# Mutating an antibody Fv against a Rhodobacterales DUF6455 protein

The surface covered by this antibody Fv was a mostly helical face of a DUF6455 domain-containing protein from Rhodobacterales, where hydrophobic patches lay among charged side chains beside the N-terminal loop. All structures and outcomes here were computed predictions, with no experimental check.

Target: MIGYVEAPRAWSLTRGMARVAGVNLPDAVLEGWLTRAELAEMVDRCQTCTASDACTGWLSHSGRSTVLPAFCRNKTEIEALAS

Starting Fv: VH: QVQLVQSGAEVKKPGSSVKVSCKASGGTFSKYAIGWVRQAPGQGLEWVGSVIPIYGTTNYARKFQGRVTITADKSSNIAYMELTSLRFEDTAVYYCARNPRSDEIFLLFGDYNSLDVWGQGTTVTVSS VL: QSALTQPPSASGSPGQSVTISCTGTYNDNAIMPDVSWYQQHAGKVPKLMIFEDDRRASGVPDRFSGSKSGNTASLTVSGLQAEDEADYYCSSLDVDLNEAVFGGGTKLTVL

Structure prediction before any mutation:
């Protein structure tokens, strides 16, 4: 099960990027904006992502942003949830 | 409201073992994560580990790996923490506590640090 | 030494605001996922005040607020009252070790 106990770092990066955009991923699932399968796919993209150093560096300096970095493979999905 | 009631104080010798129980009343905890946190005299909080009773999944802090076993009995709503090869520095109050989320998928994402209901604590004293 | 650094003490007068910081100091430092804050009065069990960075636990007054930016989380207590005198602990996840961690605690004194 991708994105569960087996992938805590990928989950942290996925959740962190969403939080910068003002998105709470667990709440999005509970409210029906995001399915469990879609959340698992988002976490899996982070698990196989080769830009994790850039992601970590970007997140360490970001408070809030309506525009996520172009390197993020979840950019489109997260920004859609924010709108 | 769910309450967590723990077993009584223990006095143990170095090298022995202790098993602390944590019983949920006023509800079930089978769908919640149960965490264990300890606090040595005059010290801060230290996470020991957790169990997700419905899956039987456990996670232990590396410091305690090999010495701690956390279990849960879903039918009785009792969780247990057993610590072996006790040392003087294991003297502490041991708390059990519940994660506020009941949805199993979110518990499996490793959210171990949100603990909303705490037991009263069990004092374990290790002395010669 | 904790992977989360808190000041050992903080103080304020009744009615003022006090902010307690919590900074990640473990490997990577870039992320402090899912920060929680606990209040502990002397001789009492810890009480969850804030979880998921900025969400108040049930029954917690709105004068307690949490925030996070980068690798630093903050607990702010506004309208400080005598009963707010307690120890405060932050907690987050160490994603490399897959375990929860606590800060060393901050003793808040109300003068």
């Amino acid at each position: 099960m991708i994105g569960y106990v087996e992938a805590p770092r990928a989950w942290s990066l996925t959740r962190g990027m969403a939080r910068v955009a003002g998105v709470n991923l667990p709440d999005a699932v509970l409210e029906g904006w995001l399915t469990r399968a879609e959340l698992a796919e988002m976490v899996d993209r982070c698990q196989t992502c080769t830009a994790s150093d850039a992601c970590t560096g970007w997140l360490s300096h970001s408070g809030r942003s309506t525009v996520l970095p172009a390197f993020c493979r979840n950019k489109t999905e997260i920004e859609a949830l924010a709108s | 409201q769910v309450q967590l009631v723990q077993s009584g104080a223990e006095v143990k010798k170095p090298g022995s073992s202790v098993k602390v129980s944590c019983k949920a009343s006023g509800g079930t905890f089978s769908k919640y994560a149960i965490g264990w946190v300890r606090q040595a005299p005059g010290q801060g909080l230290e996470w020991v580990g957790s169990v997700i009773p419905i899956y039987g999944t456990t996670n232990y802090a590396r410091k305690f790996q090999g010495r701690v076993t956390i279990t849960a009995d879903k039918s009785s709503n009792i969780a247990y923490m057993e610590l072996t090869s006790l040392r003087f520095e294991d003297t502490a109050v041991y708390y059990c506590a519940r994660n506020p989320r009941s949805d199993e998928i979110f518990l499996l994402f490793g959210d171990y640090n949100s603990l909303d209901v705490w037991g009263q604590g069990t004092t374990v004293t290790v002395s010669s | 030494q904790s992977a989360l650094t808190q000041p050992p003490s903080a103080s304020g007068s009744p009615g003022q605001s006090v902010t307690i910081s919590c900074t990640g100091t473990y490997n990577d430092n870039a992320i402090m996922p899912d920060v929680s804050w606990y209040q502990q009065h002397a001789g009492k069990v810890p009480k969850l005040m804030i979880f998921e960075d900025d969400r108040r636990a049930s029954g917690v007054p709105d004068r307690f607020s949490g925030s996070k930016s980068g690798n630093t989380a903050s607990l702010t207590v506004s309208g400080l009252q005598a009963e707010d005198e307690a120890d405060y602990y932050c907690s987050s996840l160490d994603v490399d070790l897959n375990e929860a961690v606590f800060g060393g605690g901050t003793k808040l004194t109300v003068l």

Binder residues carry VH or VL, and all others belong to the target. Numbering is sequential along each chain. Each mutant was built on the best design so far, the reference, and its mutations were kept only if it ranked higher.

1. Changing VH phenylalanine 106 to isoleucine, VH phenylalanine 109 to serine and VL asparagine 98 to methionine was predicted to be detrimental to binding. In CDR-H3, VH Phe106 had rested on Pro26, Val29 and Leu30, and VH Phe109 on Gly3, Trp11 and Leu39, while VL Asn98 had touched Pro8. No reliable pose emerged; losing aromatic cover over those hydrophobic patches was a plausible cause.

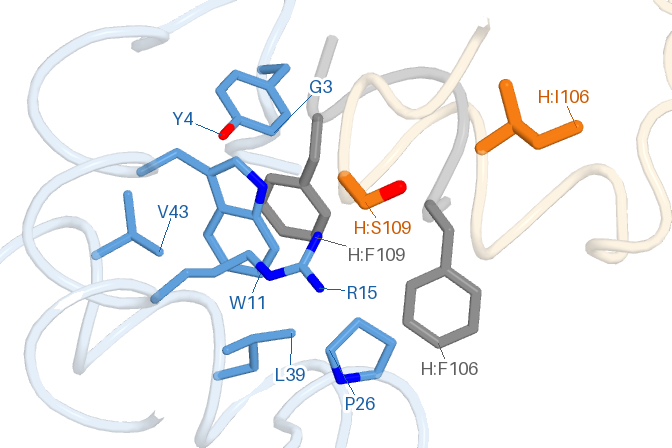
VH phenylalanine 109 to serine and VH phenylalanine 106 to isoleucine, with old side chains gray, new ones orange and target residues, including Trp11, Pro26 and Leu39, blue. Dashes in these pictures mark polar contacts in a single prediction; the text goes by what most predictions agree on, which may be fewer bonds.

2. The Fv bearing VH leucine 108 to tryptophan was expected to stick about as well as the reference. The leucine had grazed Tyr4 and Val5; the tryptophan lay against Met1 and Arg36 and made a backbone hydrogen bond with Tyr4. VH Phe106 lost Leu30, perhaps offsetting the gain.

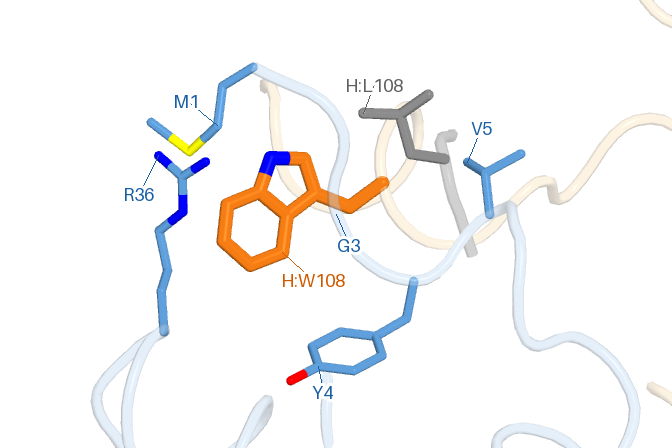
VH leucine 108 to tryptophan beside Met1, Tyr4 and Arg36.

3. Mutating VL aspartate 28 to leucine spared predicted affinity. This CDR-L1 aspartate had only brushed Thr56, and leucine found no lasting partner.

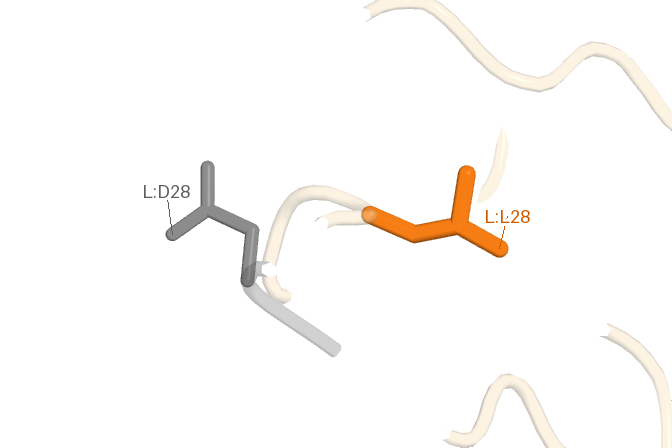
VL aspartate 28 to leucine, with the old binder overlaid on the new pose.

4. VL arginine 55 to alanine left modelled binding about as it was. A CDR-L2 salt bridge to Asp27 disappeared, while VH Asp103 gained contact with Leu30. The bridge seemed dispensable, possibly because VH Arg101 also paired with Asp27.

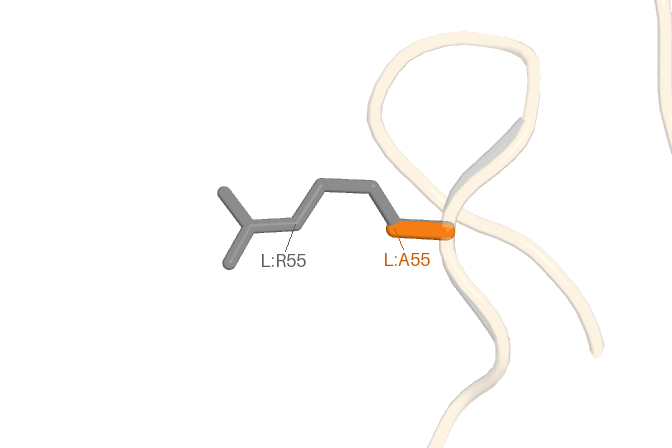
VL arginine 55 to alanine, with the old binder overlaid on the new pose.

5. The sequence containing VL aspartate 54 to glutamine was predicted to bind more loosely. The CDR-L2 aspartate had formed a salt bridge with Arg19, which a neutral amide cannot do. That probably explained the loss, although the mutant's placement was uncertain.

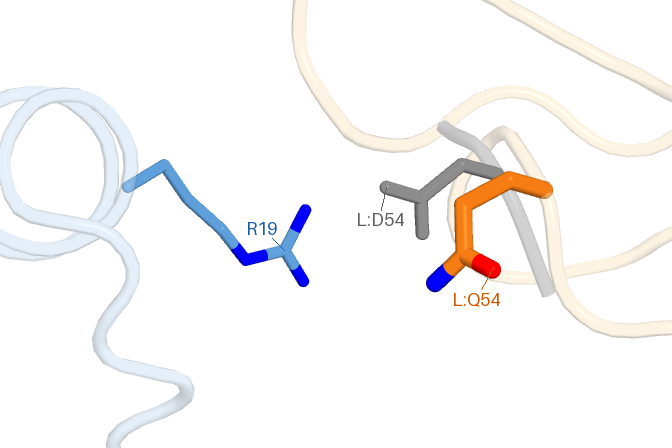
VL aspartate 54 to glutamine beside Arg19.

6. Applied to this binder, VH asparagine 99 to aspartate was predicted to be neutral. The CDR-H3 asparagine had made no stable target contact, and the mutant gave no dependable pose to interpret.

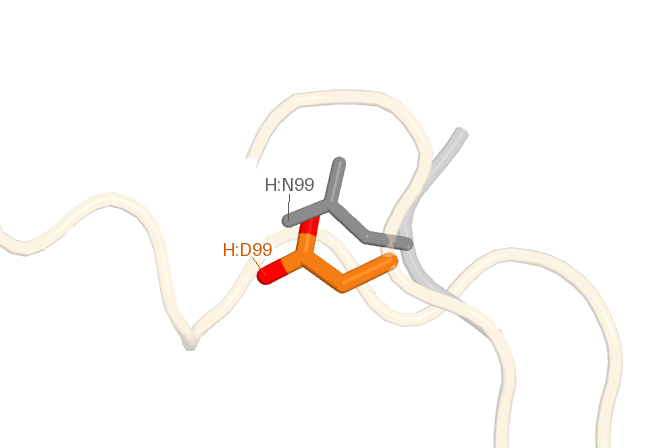
VH asparagine 99 to aspartate, with the mutant overlaid on the earlier pose.

7. With VH phenylalanine 109 to tryptophan, VH aspartate 111 to glycine and VL aspartate 53 to serine, the Fv was expected to stick worse than the reference. VH Asp111 had skimmed Arg15, and VL Asp53 had paired with Arg19. Crowding near Trp11 or the loss of negative charge could have been responsible, but the complex was too uncertain to tell.

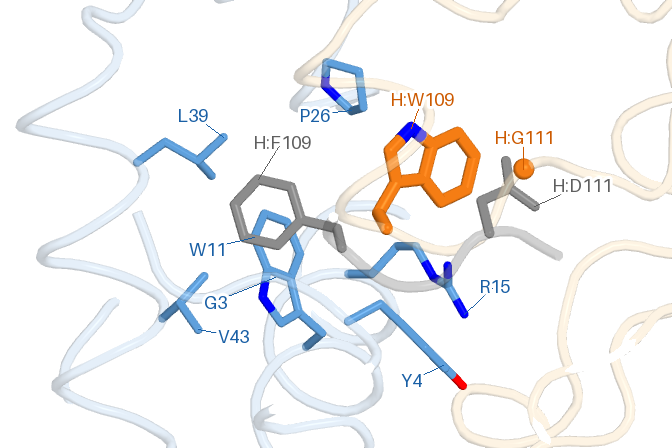
VH phenylalanine 109 to tryptophan and VH aspartate 111 to glycine near Trp11, Arg15 and Leu39.

8. Together, VH isoleucine 105 to methionine, VL alanine 30 to serine and VL aspartate 34 to lysine compromised predicted affinity. The original residues had met Arg36, Thr56 and Arg15, respectively. Turning the Arg15 salt bridge into a meeting of positive charges was the obvious suspect, though no trustworthy pose confirmed it.

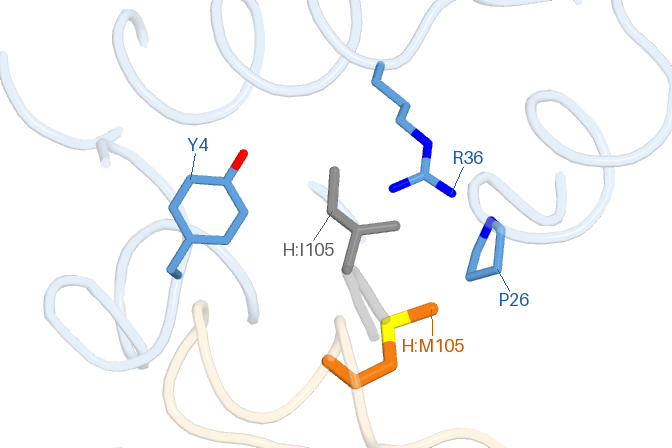
VH isoleucine 105 to methionine, overlaid on the earlier pose, with Tyr4, Pro26 and Arg36.

9. The combination of VL aspartate 34 to tyrosine, VL arginine 55 to glutamine and VL asparagine 98 to glutamate left computed binding roughly unchanged. Tyrosine hydrogen-bonded to Arg15 in place of the salt bridge, glutamine met Arg19 instead of Asp27, and glutamate touched Val5 instead of Pro8. The pose shifted, and new packing on Tyr4, Ser12 and Pro26 may have balanced losses such as the bridge from VL Asp53 to Arg19.

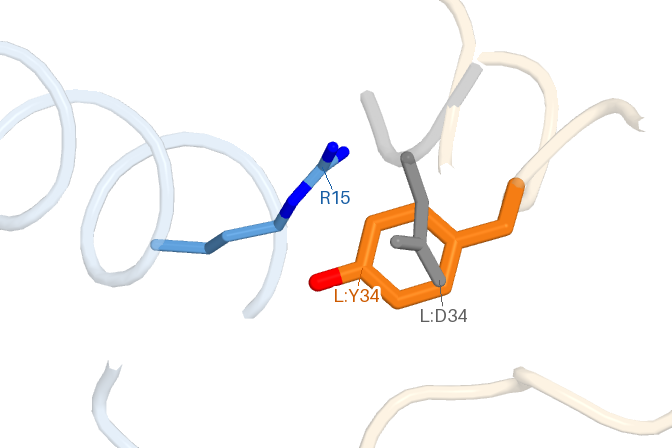
VL aspartate 34 to tyrosine beside Arg15.

10. The mutant containing VH aspartate 103 to tryptophan, VH phenylalanine 106 to arginine and VH phenylalanine 109 to isoleucine was modelled as binding more loosely. It gave up the acid that had paired with Arg36, put a charge where a ring had covered Val29 and Leu30, and removed the ring beside Trp11. Any of these could have hurt, and no clear pose resulted.

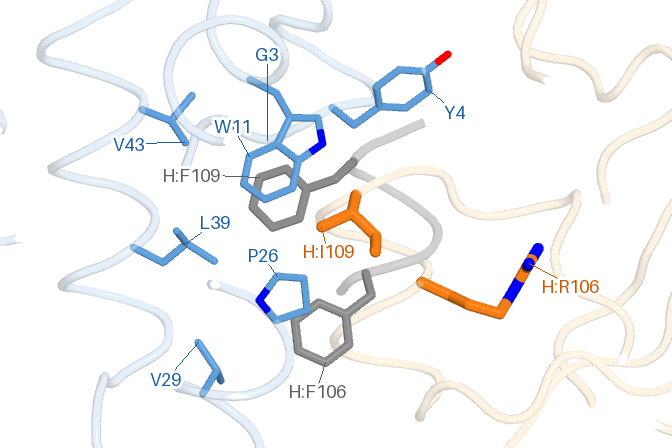
VH phenylalanine 109 to isoleucine and VH phenylalanine 106 to arginine near Trp11, Pro26, Val29 and Leu39.

11. Introducing VL proline 33 to glutamate, VL glutamate 52 to tyrosine and VL aspartate 54 to tryptophan was predicted to harm binding. VL Pro33 had lightly touched Ser12, VL Glu52 had hydrogen-bonded with Arg19 and Asn24, and VL Asp54 had paired with Arg19. The mutant could not be placed reliably, but bulky aromatics probably suited this polar patch less than acids did.

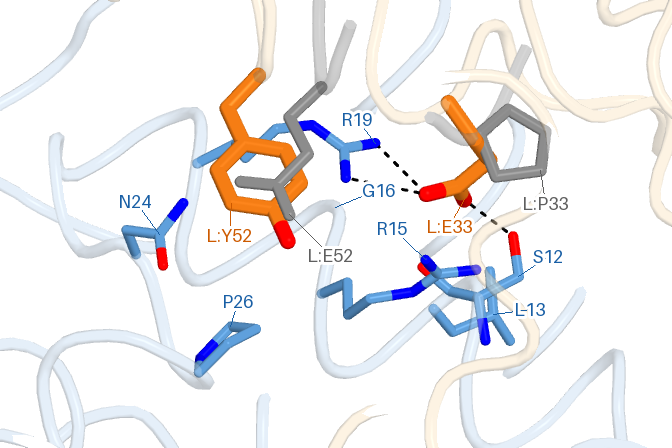
VL proline 33 to glutamate and VL glutamate 52 to tyrosine near Ser12, Arg19 and Asn24.

12. The Fv bearing VH leucine 108 to tryptophan, VH glycine 110 to valine and VL isoleucine 31 to phenylalanine was expected to stick far better, and became the reference. VL Phe31 kept the isoleucine's contacts with Leu13 and Leu59 and added Ser12 and Gly16, where the absence of a side chain can leave room for a ring. VH Trp108 again reached Met1, Tyr4 and Arg36, and VH Val110 grazed Tyr4, whereas glycine had lacked a partner. Elsewhere, VH Asp111 gained a salt bridge to Arg15, and VL Asn71 a backbone hydrogen bond with Ser60. Since the tryptophan alone had been neutral, the gain presumably needed one or both other mutations.

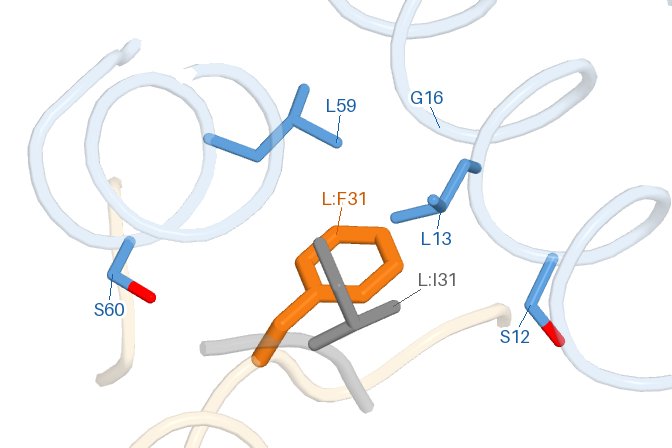
VL isoleucine 31 to phenylalanine among Ser12, Leu13, Gly16 and Leu59.

13. Mutating VH phenylalanine 109 to leucine, VL aspartate 28 to glycine and VL phenylalanine 31 to isoleucine reduced predicted affinity. VH Leu109 held Trp11 and Leu39 but lost Gly3 and Val43, and VL Ile31 met Thr56 instead of the patch around Leu13. VL position 28 had no lasting contact either way, so the lost rings were the likelier causes.

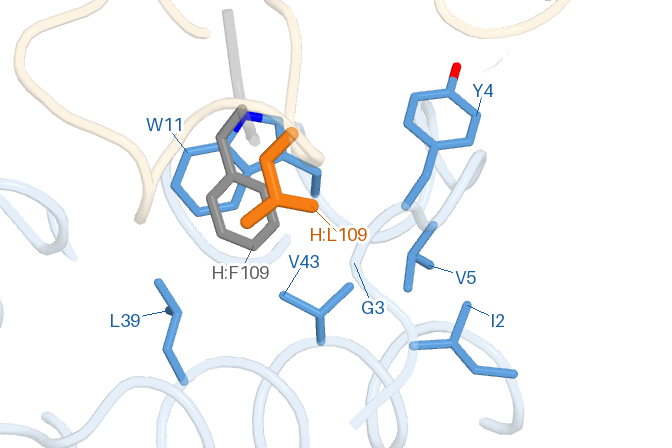
VH phenylalanine 109 to leucine with Gly3, Trp11, Leu39 and Val43.

14. What VL glutamate 52 to lysine did to modelled binding was weaken it greatly. The glutamate had hydrogen-bonded with Arg19 and Asn24, and the mutant had no convincing pose. Lysine cannot accept hydrogen bonds through its charged side chain, and Arg19 may also have repelled it.

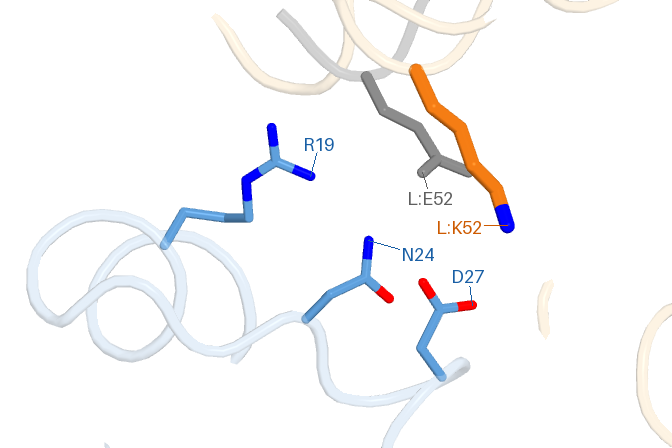
VL glutamate 52 to lysine near Arg19, Asn24 and Asp27.

15. The sequence containing VH proline 100 to lysine was predicted to bind more tightly and became the reference. Neither residue made a stable target contact. VH Phe106 gained Val29 and VL Arg55 gained Asn24, while VH Trp108 lost Met1 and Tyr4, and VL Leu93 lost Tyr4. These exchanges did not clearly explain the result; replacing proline may have let CDR-H3 settle differently.

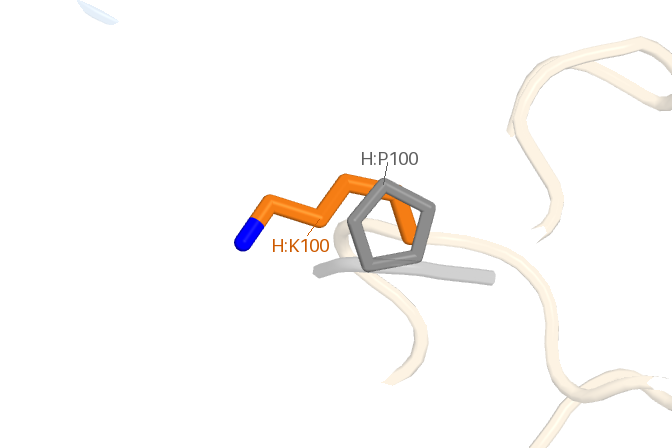
VH proline 100 to lysine, with the old binder overlaid on the new pose.

16. Applied together, VH asparagine 99 to aspartate, VL arginine 55 to phenylalanine and VL valine 95 to isoleucine were predicted to be strongly detrimental. VL Ile95 in CDR-L3 sat more fully against Arg9 and Ser12, but VL Phe55 kept only Asn24, losing the Asp27 bridge. VH Asp99 stayed off the target, yet CDR-H3 contacts rearranged and VH Asp111 lost its bridge to Arg15. The same VH mutation and loss of the VL arginine had each been tolerated in the starting Fv, so the cause remained unresolved.

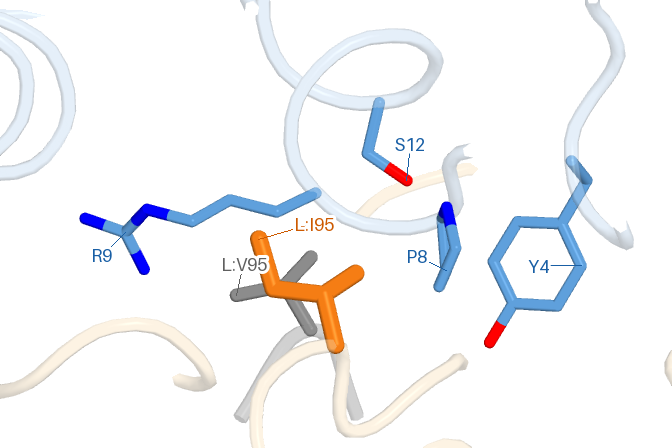
VL valine 95 to isoleucine near Pro8, Arg9 and Ser12.

17. The Fv bearing VH arginine 101 to methionine was expected to stick far worse than the reference. The arginine had lain against Pro26 and formed a salt bridge with Asp27; methionine held neither. VL contacts with Arg15, Gly16 and Asn24 also slipped, suggesting that this CDR-H3 arginine helped seat the whole Fv.

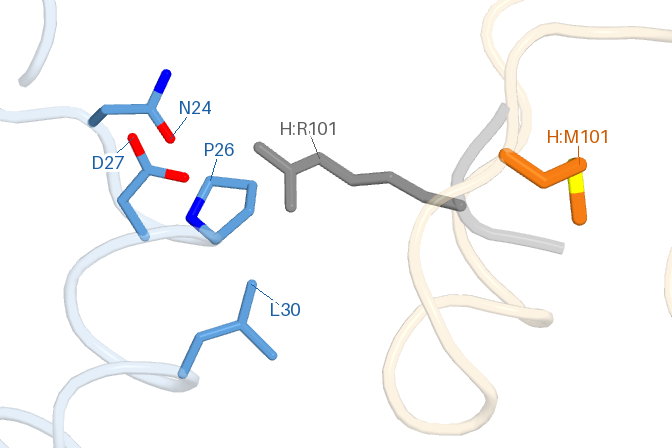
VH arginine 101 to methionine with Asn24, Pro26, Asp27 and Leu30.

The best design was mutant 15, carrying VH Lys100, VH Trp108, VH Val110 and VL Phe31. It was predicted to bind far better than the starting Fv, with moderate confidence in the modelled interface.

Final Fv: VH: QVQLVQSGAEVKKPGSSVKVSCKASGGTFSKYAIGWVRQAPGQGLEWVGSVIPIYGTTNYARKFQGRVTITADKSSNIAYMELTSLRFEDTAVYYCARNKRSDEIFLWFVDYNSLDVWGQGTTVTVSS VL: QSALTQPPSASGSPGQSVTISCTGTYNDNAFMPDVSWYQQHAGKVPKLMIFEDDRRASGVPDRFSGSKSGNTASLTVSGLQAEDEADYYCSSLDVDLNEAVFGGGTKLTVL

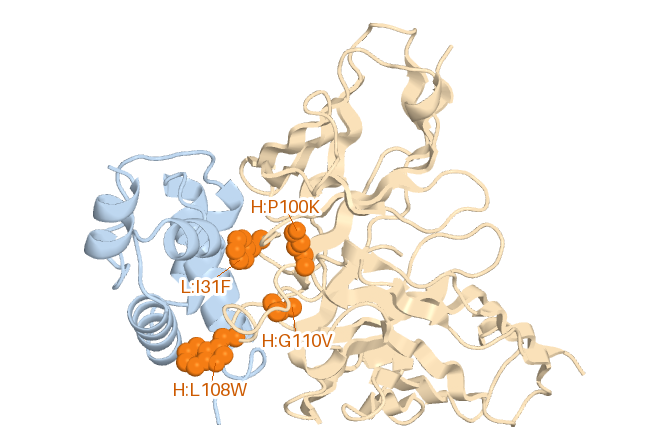
The final complex, with the target pale blue, the binder pale orange and side chains that differ from the start as orange spheres.

Against this target, the predictions favored aromatic rings on the hydrophobic patches: VH Phe106 over Pro26, Val29 and Leu30, VH Phe109 against Trp11 and Leu39, and VL Phe31 across Leu13, Gly16 and Leu59. That evidence came from combined mutations, and VL Phe31 arrived alongside VH Trp108 and VH Val110. Single mutants supported arginine at VH 101 for Asp27, glutamate at VL 52 for Arg19 and Asn24, lysine over proline at VH 100 and, in the starting Fv, aspartate at VL 54. The predictions argued against replacing those phenylalanines, removing the VH Arg101 charge, or putting lysine opposite Arg15 or Arg19.